Design review of a minibinder against a Verrucomicrobiae NIL domain-containing protein

Target sequence: MAVKKKTTKKAKKTKPAIKPKSPARAATKERKAARLWLMFPQRLITKPVVWELSKKFPVITNVRQASVTGEIGLVCLELEGLTKDVKKAVSWLERRGVSVEPVEINVIGS

Starting binder: SRRARRRRIRRLIRIFMEMLEEIVAQKLKLLSSEESRAAVREFLERAKERMKEWEDEDLTEEEVKRRFLRILREQYDLVQALLAAQ

All structures and binding effects described here come from calculation, not experiment.

1. K65A, in binder helix 3, is predicted to weaken binding relative to the starting design, the initial reference. The lysine lies against target M39, probably through the hydrocarbon part of its side chain. Alanine offers little reach, and the mutant cannot be placed reliably on the target. K65 stays.

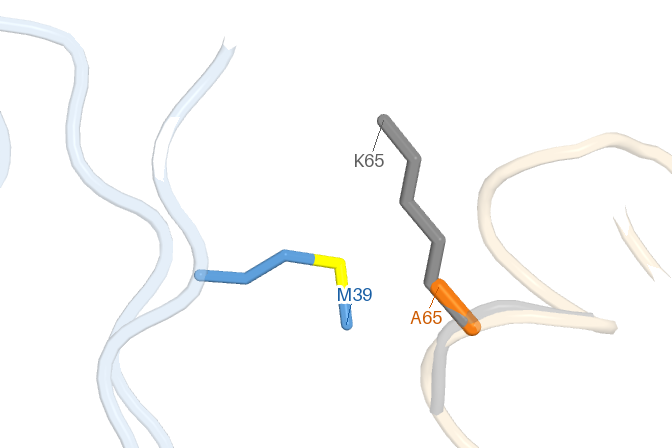
Binder swap K65A, laid onto the earlier pose near target M39, with the old side chain gray, the new one orange and the target blue. Each close-up shows one of several predicted models, with close polar atoms joined by dashes; a bond that most other predictions lack is treated as absent in the text.

2. F68M with L69A, both in helix 3, gives a poorer predicted binder. Binder F68 only grazes target M39 and L74, while L69 covers target W37, M39 and E101. Losing that nonpolar cover could be costly, but the mutant's pose is uncertain and the swaps are not separated. The pair is dropped.

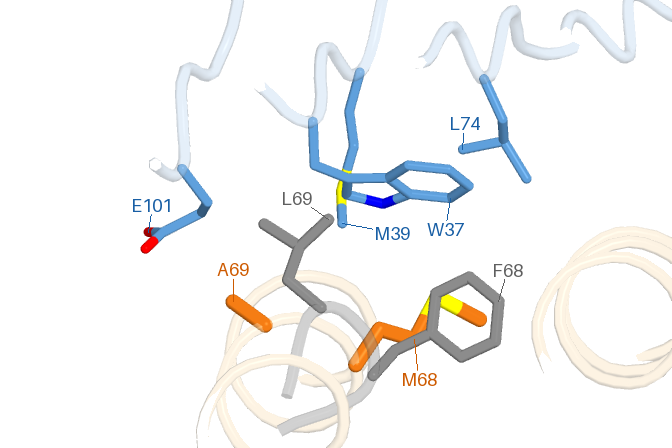
F68M and L69A with target W37, M39, L74 and E101.

3. K27Q, in helix 1, is predicted to strengthen binding greatly. The lysine hardly reaches target Q65, whereas glutamine rests against it and forms a hydrogen bond, suggesting that a neutral polar partner suits this amide. Binder Q26 also bonds to Q65, I23 meets target W37, and Y76 bonds to target E104. This mutant becomes the reference.

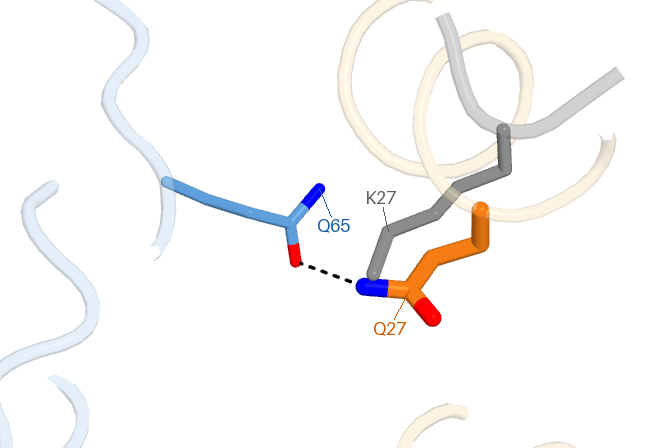
K27Q beside target Q65.

4. Y76A, in helix 3, is expected to reduce affinity. The tyrosine contacts target R35, V103 and E104 and hydrogen-bonds to E104; alanine retains only V103. This polar patch probably needs a side chain able to hydrogen-bond. The swap is discarded.

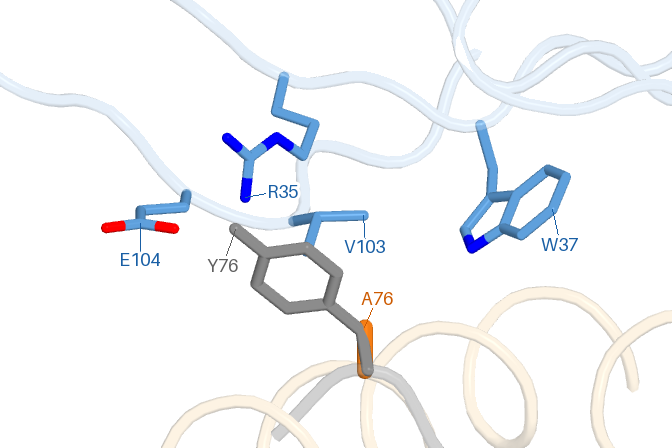
Y76A with target R35, W37, V103 and E104.

5. M19F in helix 1 with Q75E in helix 3 leaves predicted binding about the same. Binder M19 sits among target S67, V68, T69, I72 and L74, and phenylalanine keeps all but V68. Position 75 gives up a marginal touch on target W37, and binder Q27 loses its bond to target Q65. Neither swap is kept.

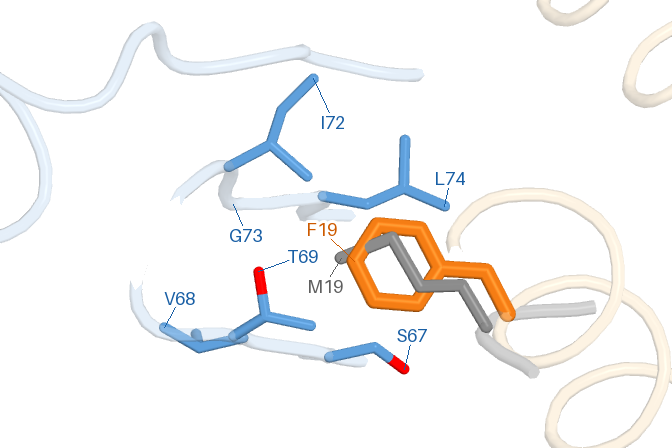
M19F among target S67, V68, T69, I72 and L74.

6. Q26N in helix 1 with L69V in helix 3 is predicted to bind far worse. Each shortens a side chain: asparagine loses the hydrogen bond and contact with target Q65, and valine keeps target E101 but loses M39. Binder Y76 also lets go of target E104. Lost reach at either position could be responsible, and both swaps are dropped.

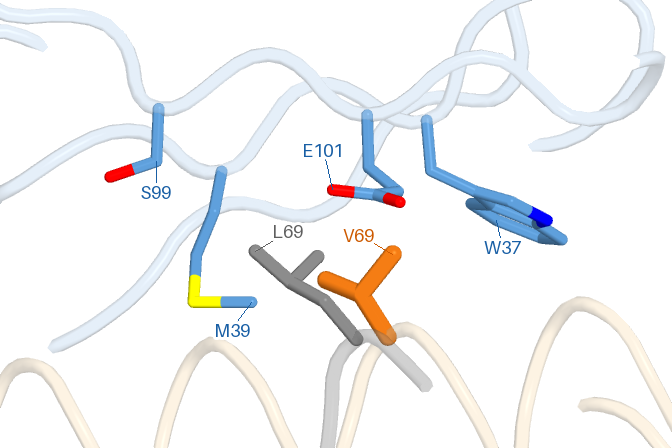
L69V with target W37, M39, S99 and E101.

7. R11N in helix 1 with R73M in helix 3 is disfavored by the calculation. The salt bridges from binder R11 to target E71 and from R73 to target E101 disappear, as do R73's hydrogen bond to the target P102 backbone and its contact with V103. Binder Q26 and Q27 also lose their bonds to target Q65. Positive charge plausibly suits these glutamates, though neither arginine is tested alone. Both stay.

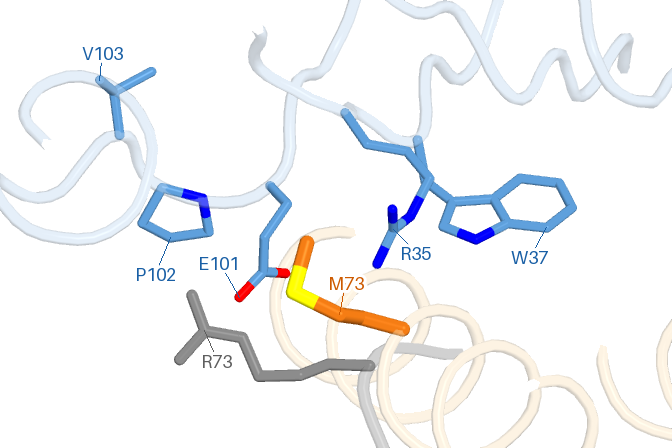
R73M near target W37, E101, P102 and V103.

8. F68M on its own is expected to enhance affinity. The phenylalanine touches target M39 and L74, while methionine keeps only M39. Binder F16 shifts from target M39 and I72 to L74, and I15 picks up target T69, so the flexible side chain may let its neighbors settle better. This points to L69A as the liability in mutant 2, although the background differs. F68M joins the reference.

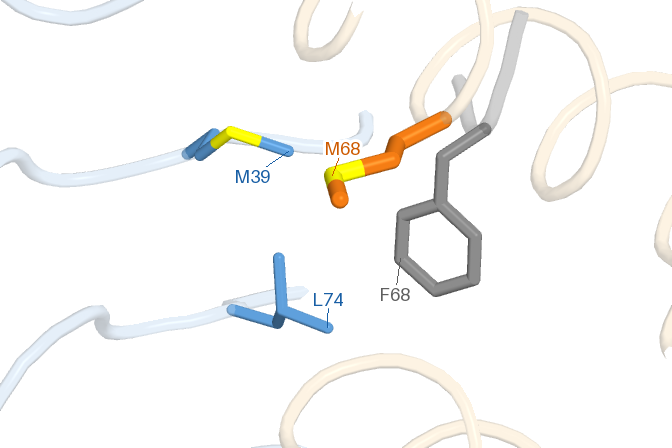
F68M with target M39 and L74.

9. Q27Y makes little difference to predicted affinity. Tyrosine preserves the hydrogen bond to target Q65 and adds contact with it. That bond appears to matter more than the size of the side chain supplying it. The reference keeps Q27.

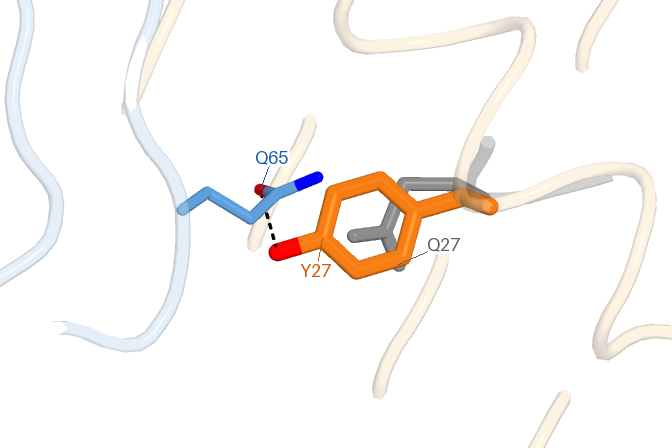
Q27Y beside target Q65.

10. M19L is predicted to bind about as well as the reference. Leucine meets the same target residues, S67, V68, T69, I72 and L74, and its backbone bonds to S67. Binder I23 gains target S67 and L74, while I15 loses T69. Exchanging one nonpolar side chain for another seems to achieve little here, and the swap is not adopted.

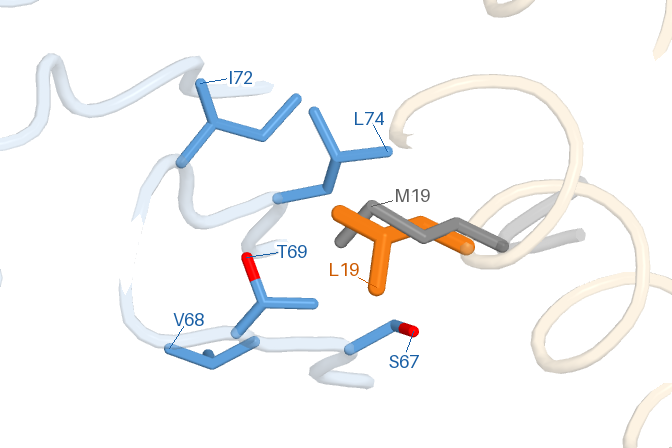
M19L among target S67, V68, T69, I72 and L74.

11. M19Q gives a better predicted binder. Glutamine still lies against target S67, T69 and L74, and it hydrogen-bonds to the target backbone at S67 and I72. The amide probably satisfies backbone groups that the nonpolar side chains could only cover. The gain comes despite binder Q26 losing its bond to target Q65, and M19Q is carried forward.

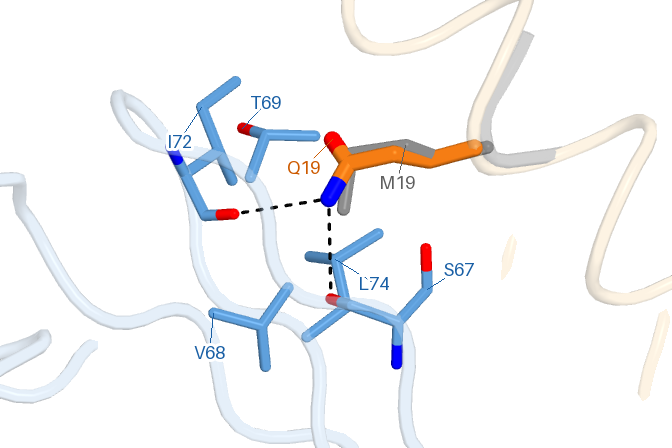
M19Q among target S67, V68, T69, I72 and L74.

12. L72I, in helix 3, is predicted to weaken binding. Both isomers touch target W37, but binder R73 and Y76 lose target V103, and E22 loses its hydrogen bond to target S67. Branching close to the backbone may alter how the helix sits, and new contacts from binder L69 to target V100 and Y76 to W37 evidently do not compensate. L72 stays.

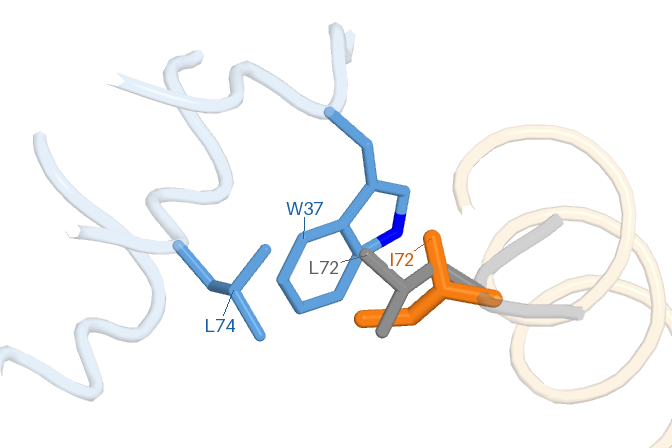
L72I with target W37 and L74.

13. Q26K with L72A is expected to reduce affinity. Lysine loses what is by now a faint contact with target Q65. Alanine still touches target W37, but binder L69 and R73 find new partners while L12, I15 and E22 in helix 1 lose target I72, T69 and S67, respectively. A shift around the smaller residue is plausible, though the lysine may contribute. Both swaps are dropped.

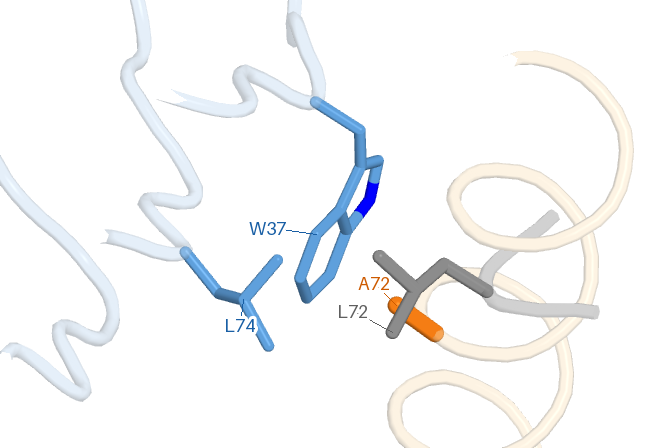
L72A with target W37 and L74.

14. E22D in helix 1 with Y76D in helix 3 leaves predicted binding essentially unchanged. The shorter D22 loses the hydrogen bond to target S67. D76 trades tyrosine's contacts with target R35, V103 and E104 for a salt bridge to R35 and a hydrogen bond to W37, suggesting that polar contacts can stand in for the ring. The reference is retained.

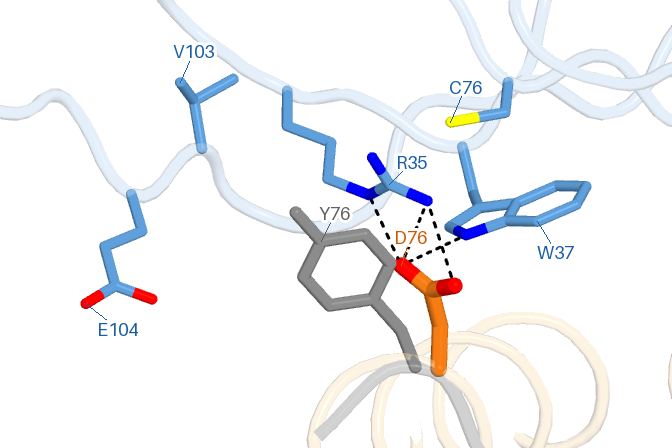
Y76D with target R35, W37, V103 and E104.

15. Y76S with D77Q, adjacent in helix 3, is favored by the calculation. Serine gives up target R35 and E104 but stays against V103 and hydrogen-bonds to W37. Where D77 only brushes target V103, glutamine bonds to its backbone. Binder Q80 now bonds to target R35, perhaps using room the ring vacates. Neither swap can be credited alone, and both enter the reference.

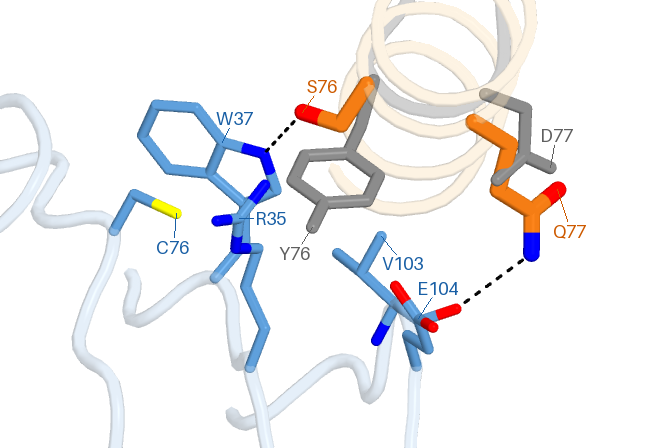
Y76S and D77Q with target R35, W37, V103 and E104.

16. F16L, in helix 1, has no clear effect on predicted binding. The contact moves from target L74 to I72, while binder I23 takes up L74 and Q26 bonds to the target A66 backbone. This nonpolar patch seems to accept either side chain. F16 stays.

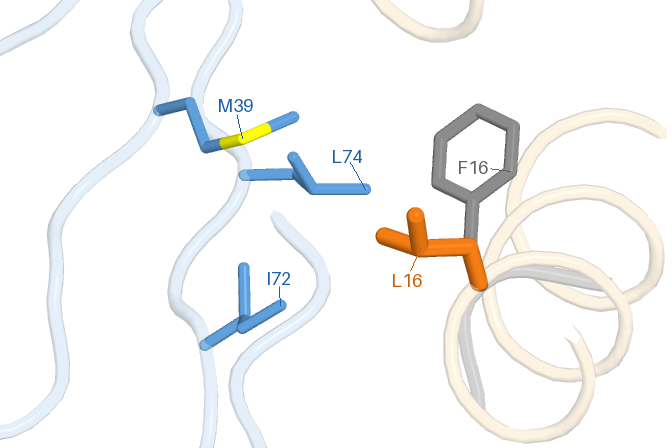
F16L with target M39, I72 and L74.

17. E22D alone is neutral in the calculation. Aspartate again loses the hydrogen bond to target S67, so that bond appears dispensable, and Y76D was probably close to neutral in mutant 14. The swap is not kept.

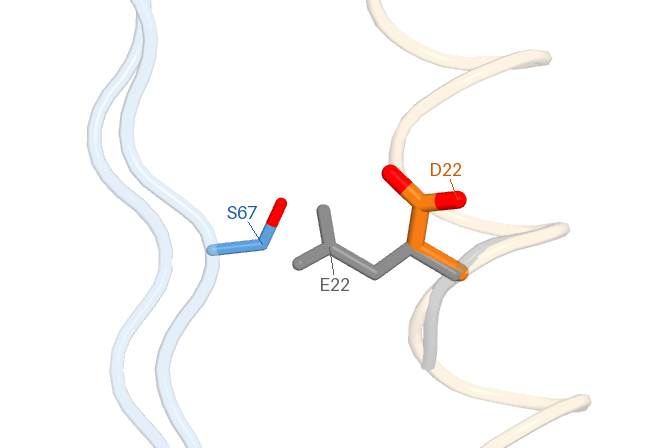
E22D beside target S67.

18. S32E in a binder loop with A39R in helix 2 leaves expected affinity about level. Neither position has a lasting contact with the target before or after, which likely explains why the added charges matter little. The reference is unchanged.

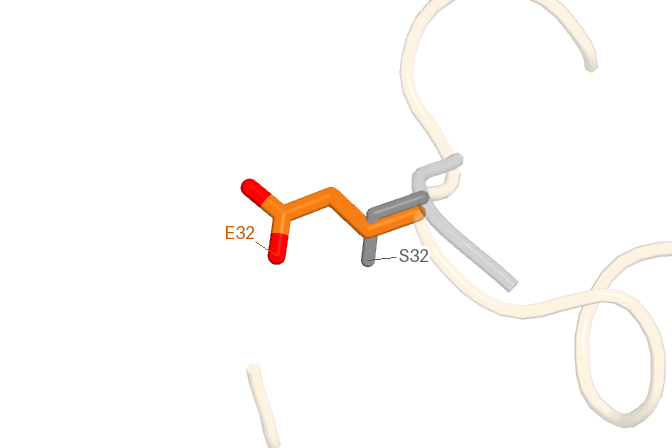
S32E, with no target residue close enough to draw.

19. E22D with Q26E is predicted to bind much like the reference. The hydrogen bonds to target S67 and Q65 are both lost, with E26 only skimming Q65. This tolerance hints that the swaps at binder positions 69 and 72, more than those at 26, account for the setbacks in mutants 6 and 13. Neither swap is adopted.

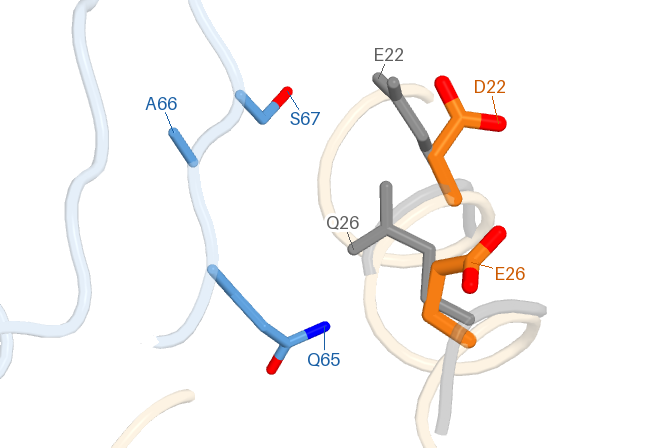
E22D and Q26E with target Q65, A66 and S67.

The best design is mutant 15, carrying M19Q, K27Q, F68M, Y76S and D77Q. It is predicted to bind far better than the starting design, and its interface is modelled with confidence.

Final binder: SRRARRRRIRRLIRIFMEQLEEIVAQQLKLLSSEESRAAVREFLERAKERMKEWEDEDLTEEEVKRRMLRILREQSQLVQALLAAQ

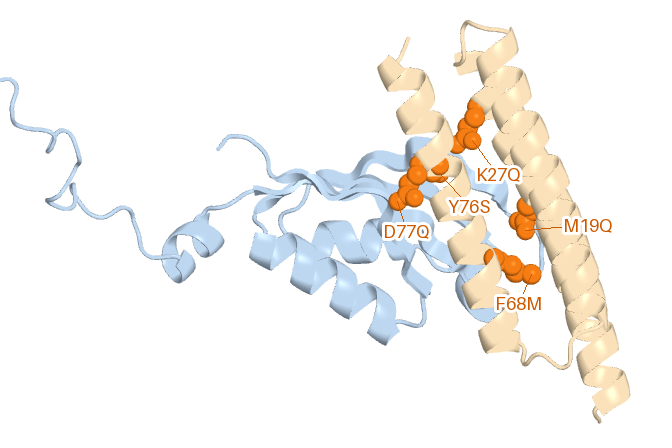
The whole final complex, with the target pale blue, the binder pale orange and the side chains that differ from the start as orange spheres.

Against this target, the predictions favor a nonpolar center flanked by hydrogen bonds, supplied by binder helices 1 and 3. In the center, target W37, M39 and L74 are best served by methionine at binder position 68, leucines at 69 and 72, the long side chain of K65, and phenylalanine or leucine at 16.

On helix 1, the calculation favors glutamine at 19 to reach the target backbone at S67 and I72, and a neutral hydrogen-bonding residue, glutamine or tyrosine, at 27 for target Q65. On helix 3, it favors S76 and Q77 together, bonding to target W37 and the V103 backbone, with binder Q80 reaching target R35. Binder R11 and R73 pair with target E71 and E101 and are worth keeping, though the evidence covers them only jointly.

The predictions argue against alanine at binder position 65 or 76 and isoleucine at 72, and, less directly, against shortening L69 or L72. Binder positions 22 and 26 tolerate some substitution, while the charges tried away from the interface, at 32 and 39, bring no computed gain.